# Fitting a helical minibinder to an acyl carrier protein

The target is an acyl carrier protein from Stenotrophomonas sp. Its site is mostly helical, with two aromatic patches bordered by charged side chains.

Target sequence: MPEQPLQYPAHYPPTDRWKRFFIGLRWLGPDLSFFPALKVRQATRSPELLNAWGGGSKQQLAEQVGRIYAEQLHWRSPVFLPDDRMNVVLGGPTFDGTDAFDAWEVVRAVEEEFGVRFPDAFWNKPELTMAQVVTALHDARNLRMGKDA

The starting binder has 69 residues and two helices: SNEALIKLYEMMIERIESSLDFLEEMAKAVEQSDMSEDDKERLMRHIRAIMKELEEMLAEAREMLARAQ

The predicted pose of the binder on its target:
């Protein structure tokens, strides 16, 4: 079976701002019963799964950003796959300690590492995937290398 | 009973006020940091957007508390 992408179930995140604000309070917040399995699944990903990127520069980029995600957000594995949803990745492996500030610090860390600045609309794109991020980084790198040639 | 609703809304208000206080401290830290001005502006824009939503929720919670009393 192919490895499943990191993706929230359809009911999450809730559209109700009260439920979103009270994440972590079982009586008021959303149903988080899906999360332990998602967290374990990411934590047990082997490096061989990175072959899904097809090798070459895109796989290298995925490895580099995955290390940033693991370091900054404390994901147990640095392995992220093309169909992984960025709202899950930037949401991190804990629901009681992560906020929007942490997500934007990670975005800044990625942009600084690769010398790029993407518009907020790019990062806020619904259903943004790891593949879309890696492709944007790859295209930005190739543009710089072409200019330097 | 109204007593349970009052306690619920009081708890909600306290959590929102605490979050707003935290966001104010984060805003001060961002402004005092050595980030580029572009980075500061981006983070401040997001902090202010969250604060605006929380202020709207706070007003709603206070209205509901007043109606329950």
């Amino acid at each position: 079976m192919p490895e499943q992408p990191l993706q929230y179930p359809a009911h999450y995140p809730p559209t109700d701002r009260w439920k979103r604000f009270f994440i972590g309070l079982r009586w008021l917040g959303p149903d988080l019963s899906f999360f332990p399995a998602l967290k374990v699944r990411q934590a047990t990903r082997s490096p061989e799964l990175l072959n899904a990127w097809g090798g070459g520069s895109k796989q290298q980029l995925a490895e580099q950003v995955g290390r940033i995600y693991a370091e900054q957000l404390h994901w147990r594995s640095p392995v992220f796959l093309p169909d992984d949803r960025m709202n899950v990745v930037l949401g991190g492996p804990t629901f009681d300690g992560t906020d929007a500030f942490d997500a934007w610090e990670v975005v800044r860390a990625v942009e600084e590492e690769f010398g790029v600045r993407f518009p907020d609309a790019f990062w806020n794109k619904p259903e943004l995937t790891m593949a879309q991020v890696v492709t944007a980084l790859h295209d930005a790198r190739n543009l710089r290398m072409g200019k330097d040639a | 009973s109204n007593e349970a609703l009052i306690k619920l809304y009081e708890m909600m208000i306290e959590r929102i006020e605490s979050s707003l206080d935290f966001l104010e401290e984060m805003a001060k830290a961002v402004e005092q940091s050595d980030m580029s001005e572009d980075d500061k502006e981006r983070l401040m824009r997001h902090i202010r957007a969250i604060m605006k939503e929380l202020e709207e929720m706070l007003a709603e919670a206070r209205e509901m508390l007043a109606r329950a009393q």

Structures and outcomes here are computed rather than measured, with each substitution judged by its effect on a modelled interface.

At the start, the target's Trp18, Phe21 and Phe22 meet binder helix 1 and the end of helix 2, with target Arg17 alongside. The other patch, target Phe101 and Trp104, lies against the beginning of helix 2. Each variant is made from the best design so far, the current lead, and compared with it.

## Around target Phe21 and Arg17

The first variant, p.Ser19Ala with p.Glu56Phe, is predicted to be harmful. In the starting binder, Ser19 rests against target Phe21 and Glu56 forms a salt bridge with target Arg17. The variant cannot be placed reliably, so its contacts are unknown. Phenylalanine cannot keep the charge pair, a plausible cost, but either substitution could be responsible.

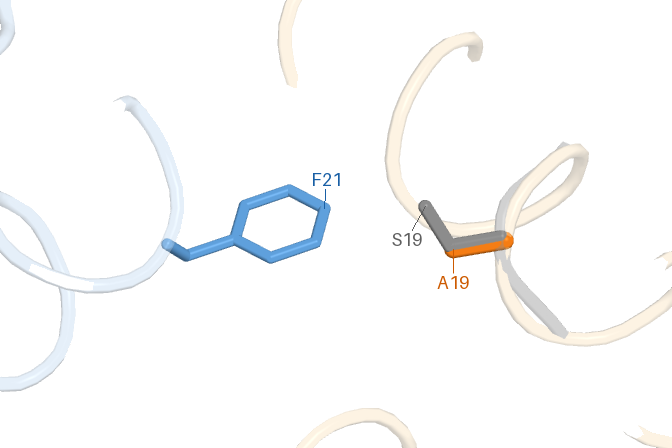
The p.Ser19Ala substitution beside target Phe21, overlaid on the earlier pose, with the old side chain gray, the new one orange and the target residue blue. In every panel, a dashed line is a polar contact in that particular model; the description keeps to bonds found in a majority of the models.

Combining p.Glu56Arg with p.Met57Ser is predicted to be harmful. Binder Met57 normally lies across target Arg17, Trp18 and Phe21. No dependable pose emerges, but serine offers much less nonpolar surface, and arginine would bring a like charge toward target Arg17. The starting design remains the current lead.

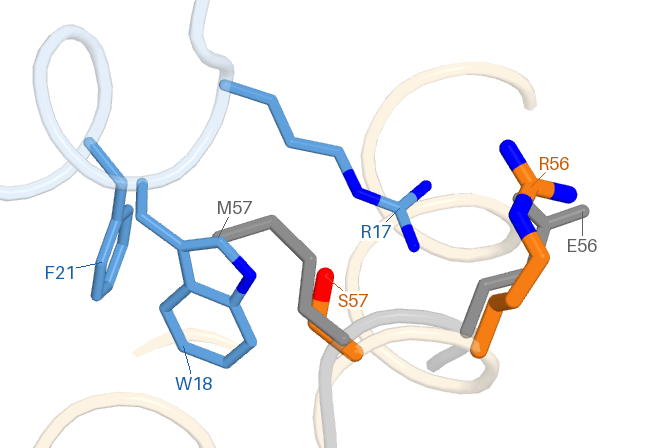
The p.Glu56Arg and p.Met57Ser substitutions, overlaid on the earlier pose, with target Arg17, Trp18 and Phe21.

## The charged borders

At the far end of helix 1, p.Met26Lys is predicted to be helpful. Lysine keeps methionine's contact with target Phe101 and adds a salt bridge to target Glu105. A hydrocarbon stem with a charged tip seems to suit this boundary between aromatic and acidic surface. Elsewhere, binder Met11, Met12 and Phe22 gain contacts with target Leu25, Leu28 and Thr98, respectively. This variant becomes the current lead.

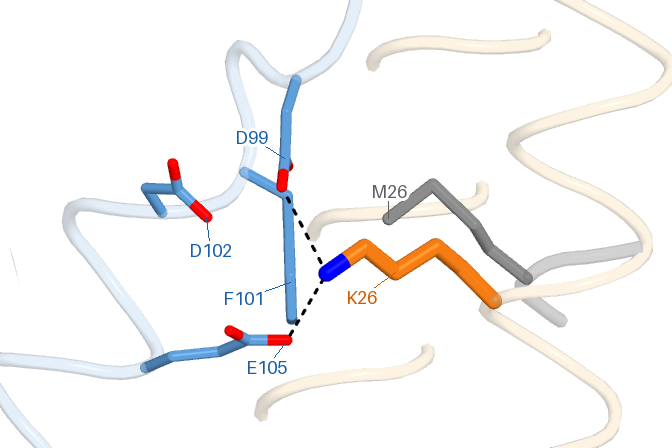
The p.Met26Lys substitution with target Asp99, Phe101, Asp102 and Glu105.

Early in helix 2, p.Arg42Ser is predicted to be harmful. Binder Arg42 lies against target Trp104 and Arg117, forms salt bridges with target Glu111 and Asp120, and hydrogen-bonds to the backbone of target Phe118. Serine makes only a hydrogen bond to target Arg108. Arginine's reach and broad charged head apparently outweigh any repulsion from target Arg117.

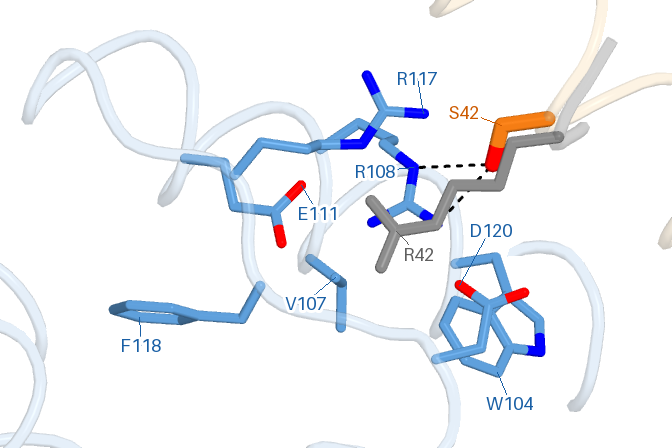
The p.Arg42Ser substitution amid target Trp104, Arg108, Glu111, Arg117, Phe118 and Asp120.

The pairing of p.Arg42Lys and p.Glu60Ile is predicted to be very harmful, and leaves the binder's placement uncertain. Lysine keeps the charge of Arg42 but lacks its flat array of hydrogen-bond donors. Binder Glu60 touches target Trp18 and pairs with target Arg17, a salt bridge isoleucine cannot make. Either loss may contribute.

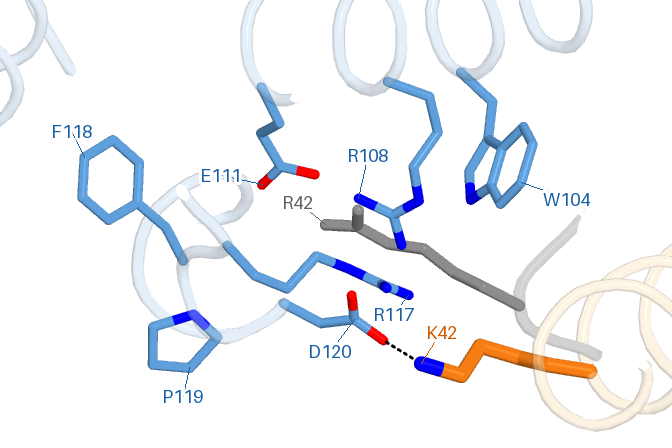
The p.Arg42Lys substitution with target Trp104, Glu111, Arg117, Phe118 and Asp120.

Together, p.Glu56Asp and p.Glu60Asn are predicted to be very harmful. Both binder glutamates pair with target Arg17 in the current lead. Both replacements are shorter, and asparagine is uncharged, so they may engage that arginine poorly, although there is no trustworthy pose to confirm it.

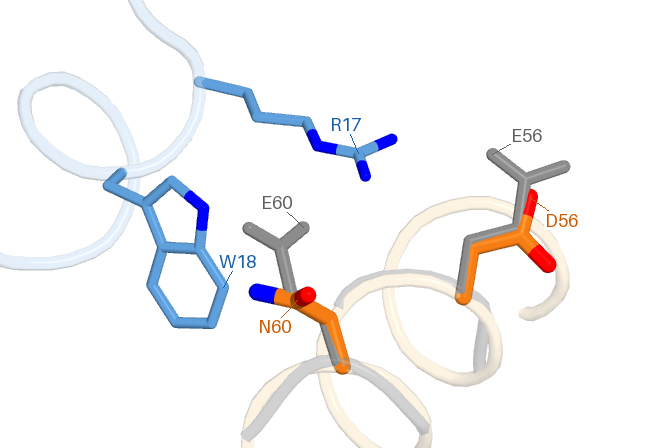
The p.Glu56Asp and p.Glu60Asn substitutions, overlaid on the earlier pose, with target Arg17 and Trp18.

A variant carrying p.Asp39Asn and p.Glu60Leu is predicted to be harmful. Binder Asp39 ordinarily touches target Arg108 and pairs with target Arg117, while binder Glu60 pairs with target Arg17. The new contacts are unresolved, but removing an acid at each end of helix 2 probably worsens the charge match. The current lead still carries only p.Met26Lys.

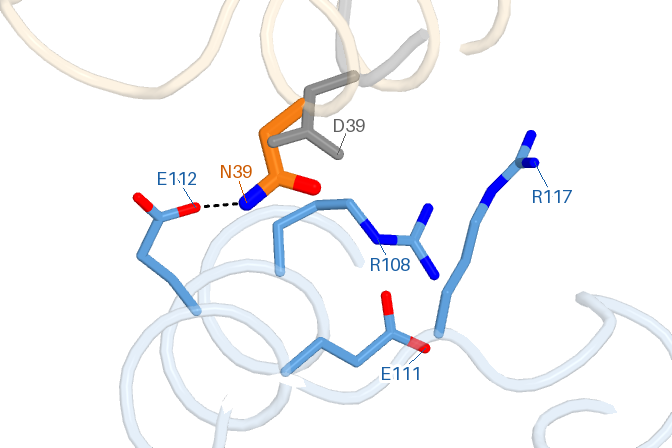
The p.Asp39Asn substitution with target Arg108, Glu111, Glu112 and Arg117.

## The aromatic patches

Introducing p.Met11Phe and p.His46Leu is predicted to be helpful. Binder Met11 touches only target Leu25, whereas phenylalanine also reaches target Phe22 and Leu28. Binder His46 contacts target Trp104 and hydrogen-bonds to target Asp120, while leucine settles on target Ala100 and Phe101 instead. Better nonpolar packing at either position could explain the gain, which comes even though binder Lys26 loses its salt bridge. Both substitutions are carried forward.

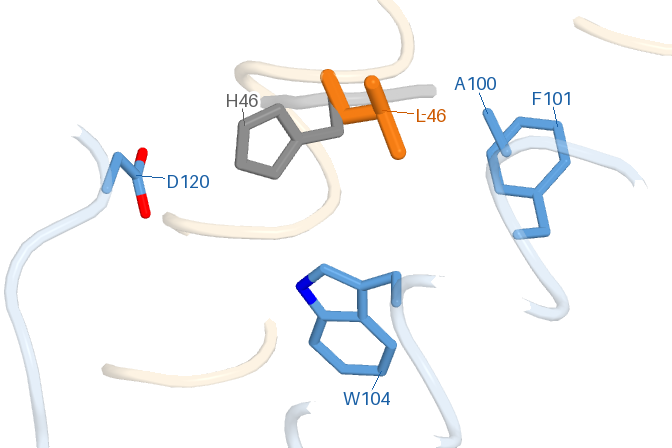
The p.His46Leu substitution with target Ala100, Phe101, Trp104 and Asp120.

The combination of p.Ser19Lys and p.Met64Trp is predicted to be helpful. Lysine retains serine's contact with target Phe21. Near the binder's end, Met64 has no steady partner, but tryptophan reaches target Trp18, as binder Ala61 now does too. Added aromatic packing is a reasonable explanation, though lysine's longer stem may also contribute. Both substitutions join the current lead.

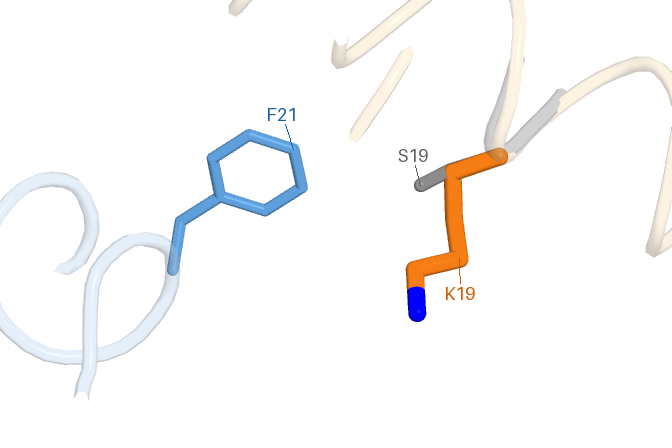
The p.Ser19Lys substitution beside target Phe21.

Making p.Asp38Leu and p.Leu46Arg together is predicted to be harmless, with no clear gain. Binder Asp38 only grazes target Arg117, and leucine makes a backbone hydrogen bond to it, which needs no particular side chain. Binder Arg46 trades target Ala100 and Phe101 for Trp104, while some packing elsewhere disappears. The exchanges may roughly cancel, and neither substitution is kept.

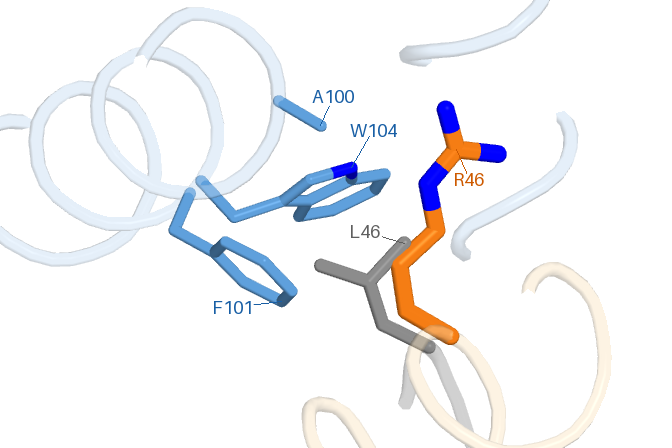
The p.Leu46Arg substitution with target Ala100, Phe101 and Trp104.

The variant with p.Arg42Lys and p.Met57Ile is predicted to be very harmful. It yields no reliable arrangement of the complex. Lysine may fail to reproduce arginine's network with target Glu111, Phe118 and Asp120, and branched isoleucine may fit target Arg17, Trp18 and Phe21 less well than flexible methionine. As before, lysine's own effect is not isolated.

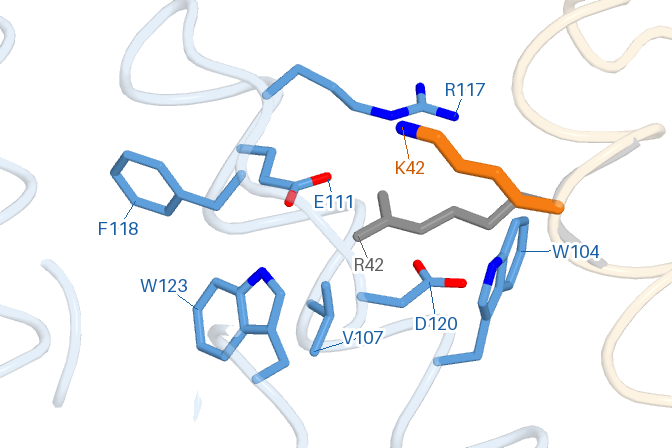
The p.Arg42Lys substitution, overlaid on the earlier pose, with target Trp104, Glu111, Arg117, Phe118 and Asp120.

On its own, p.Ala61Tyr is predicted to be very harmful. Binder Ala61 sits against target Trp18, between binder Met57 and Trp64 on the same helical face. A tyrosine ring probably crowds this space, although the variant's pose is too uncertain to show a clash.

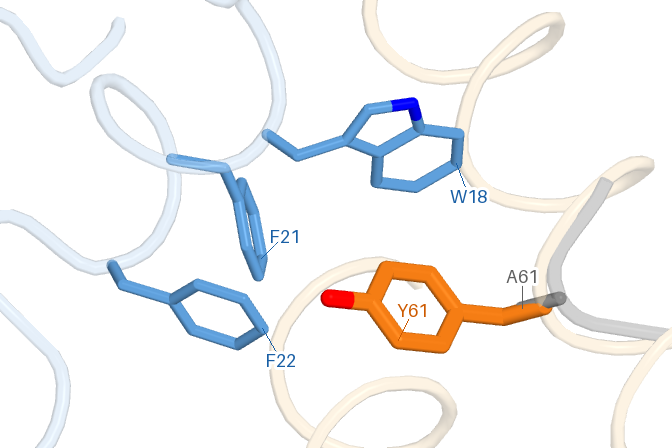
The p.Ala61Tyr substitution with target Trp18, Phe21 and Phe22.

Joining p.Asp39Glu with p.Met57Gly is predicted to be very harmful. Binder Asp39 now touches target Trp104 and pairs with target Arg108 and Arg117, whereas glutamate, despite its equal charge, only rests against Arg108. Glycine scarcely reaches the target Arg17, Trp18 and Phe21 surface that methionine covers, and may also loosen the helix. Both patches therefore lose contacts.

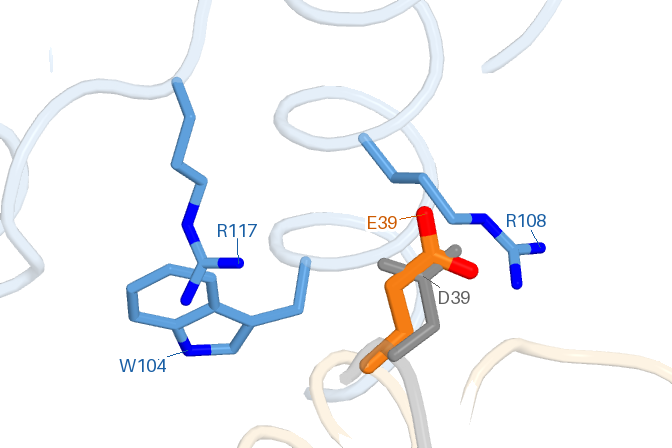
The p.Asp39Glu substitution with target Trp104, Arg108 and Arg117.

The single substitution p.Leu46Val is predicted to be harmful. Valine touches target Trp104 instead of Ala100 and Phe101. Contacts shift elsewhere too, with binder Arg15 and Ile16 leaving target Phe21. Since arginine makes the same local switch in a harmless variant, valine's short, branched shape may matter more than the change of partner. The current lead keeps Leu46.

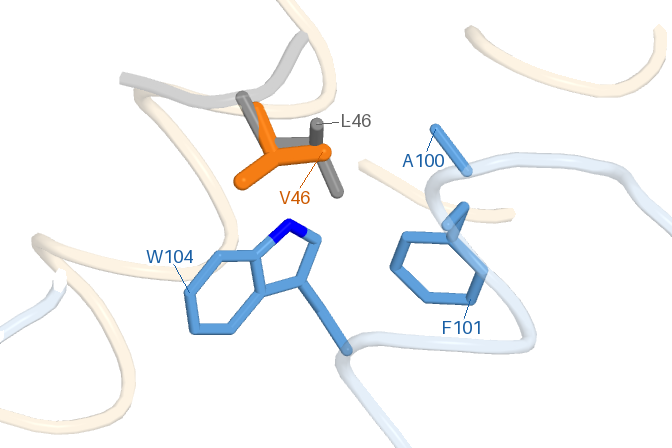
The p.Leu46Val substitution with target Ala100, Phe101 and Trp104.

## The connecting loop and the helix flanks

Taken together, p.Met35Asp and p.Ile50Met are predicted to be helpful. In the binder's loop, Met35 only brushes target Trp104 and Arg108, whereas aspartate forms a salt bridge with that arginine. In helix 2, methionine lies against target Ala100 and Phe101, which Ile50 hardly reaches. Either firmer contact could account for the gain, despite some lost packing on target Leu28 and Phe21. This variant becomes the current lead.

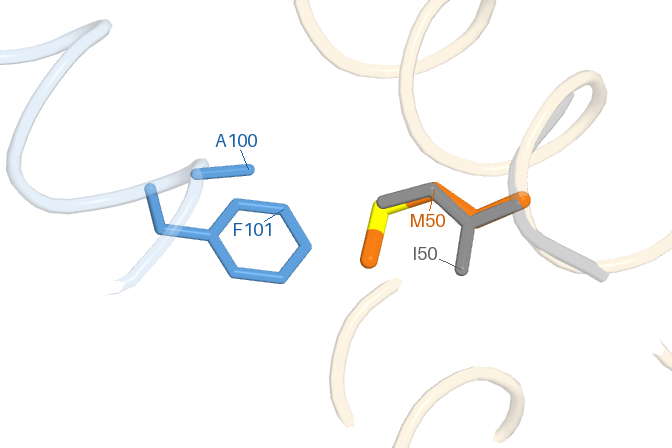
The p.Ile50Met substitution with target Ala100 and Phe101.

Pairing p.Leu43Pro with p.Glu53Trp is predicted to be very harmful. Binder Leu43 sits against target Phe101 and Trp104, while proline only skims Phe101 and is apt to distort a helix. At binder position 53, tryptophan keeps the contact with target Arg17 but forfeits glutamate's salt bridge to target Arg20. Both changes may carry a cost.

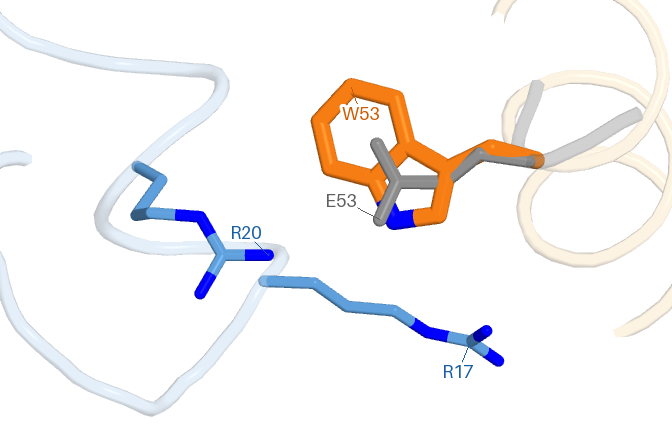
The p.Glu53Trp substitution with target Arg17 and Arg20.

In helix 1, p.Lys7Ala and p.Glu14Ala are predicted to be harmless, leaving the outcome about the same. Neither binder position has a steady target contact before or after, which probably explains the tolerance. The substitutions are not carried forward.

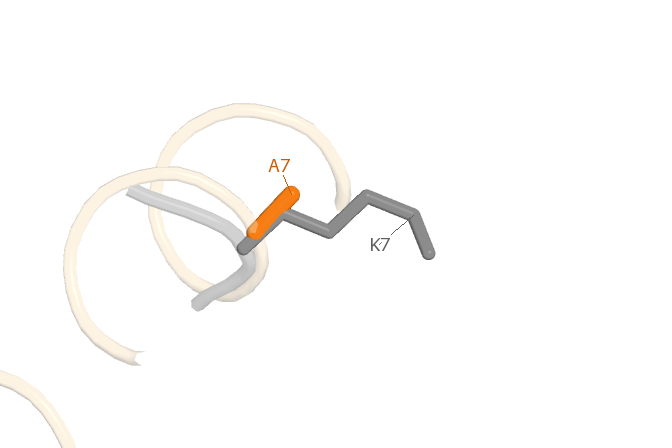
The p.Lys7Ala substitution, with no target residue near enough to draw.

The variant combining p.Glu53Trp and p.Ala61Asp is predicted to be very harmful. Its contacts cannot be assigned with confidence. Tryptophan removes the acid that pairs with target Arg20, and aspartate would put a charge where alanine lightly touches target Trp18. Both variants containing binder Trp53 fare poorly, but neither isolates it.

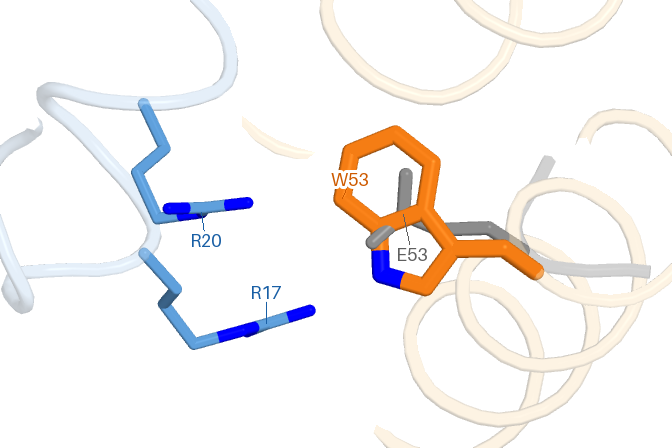
The p.Glu53Trp substitution beside target Arg17 and Arg20.

## The whole interface

The best design carries p.Met11Phe, p.Ser19Lys, p.Met26Lys, p.Met35Asp, p.His46Leu, p.Ile50Met and p.Met64Trp. It is predicted to be far better than the start, and its interface is modelled with confidence.

Final sequence: SNEALIKLYEFMIERIESKLDFLEEKAKAVEQSDDSEDDKERLMRLIRAMMKELEEMLAEAREWLARAQ

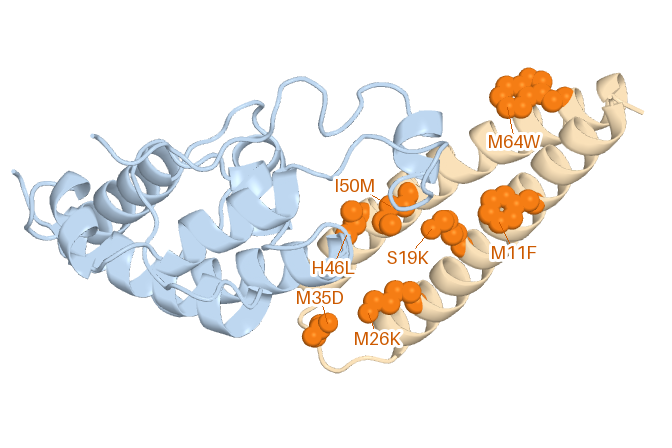
The final complex, with the target pale blue, the binder pale orange and side chains that differ from the start as orange spheres.

The predictions favor nonpolar coverage of both aromatic patches. Around target Trp18, Phe21 and Leu25, this comes from binder Phe11, Met12, Ile16, Met57 and Trp64, with the long Arg15 and Lys19 alongside and a small residue at position 61. Around target Phe101, it comes from binder Phe22, Leu23, Leu43, Leu46, Ile47 and Met50, with lysine preferred to methionine at position 26.

At the borders, the predictions favor matching charges. Binder Arg42 reaches target Glu111 and Asp120, binder Asp35 and Asp39 face the target's Arg108 and Arg117 region, and binder Glu53, Glu56 and Glu60 face target Arg20 and Arg17.

The clearest choices to avoid in the binder, each tested alone, are serine at 42, valine at 46 and tyrosine at 61. Paired substitutions also argue, less directly, against removing or resizing the interface acids at 39, 53, 56 and 60, replacing Met57, or putting proline or glycine within helix 2.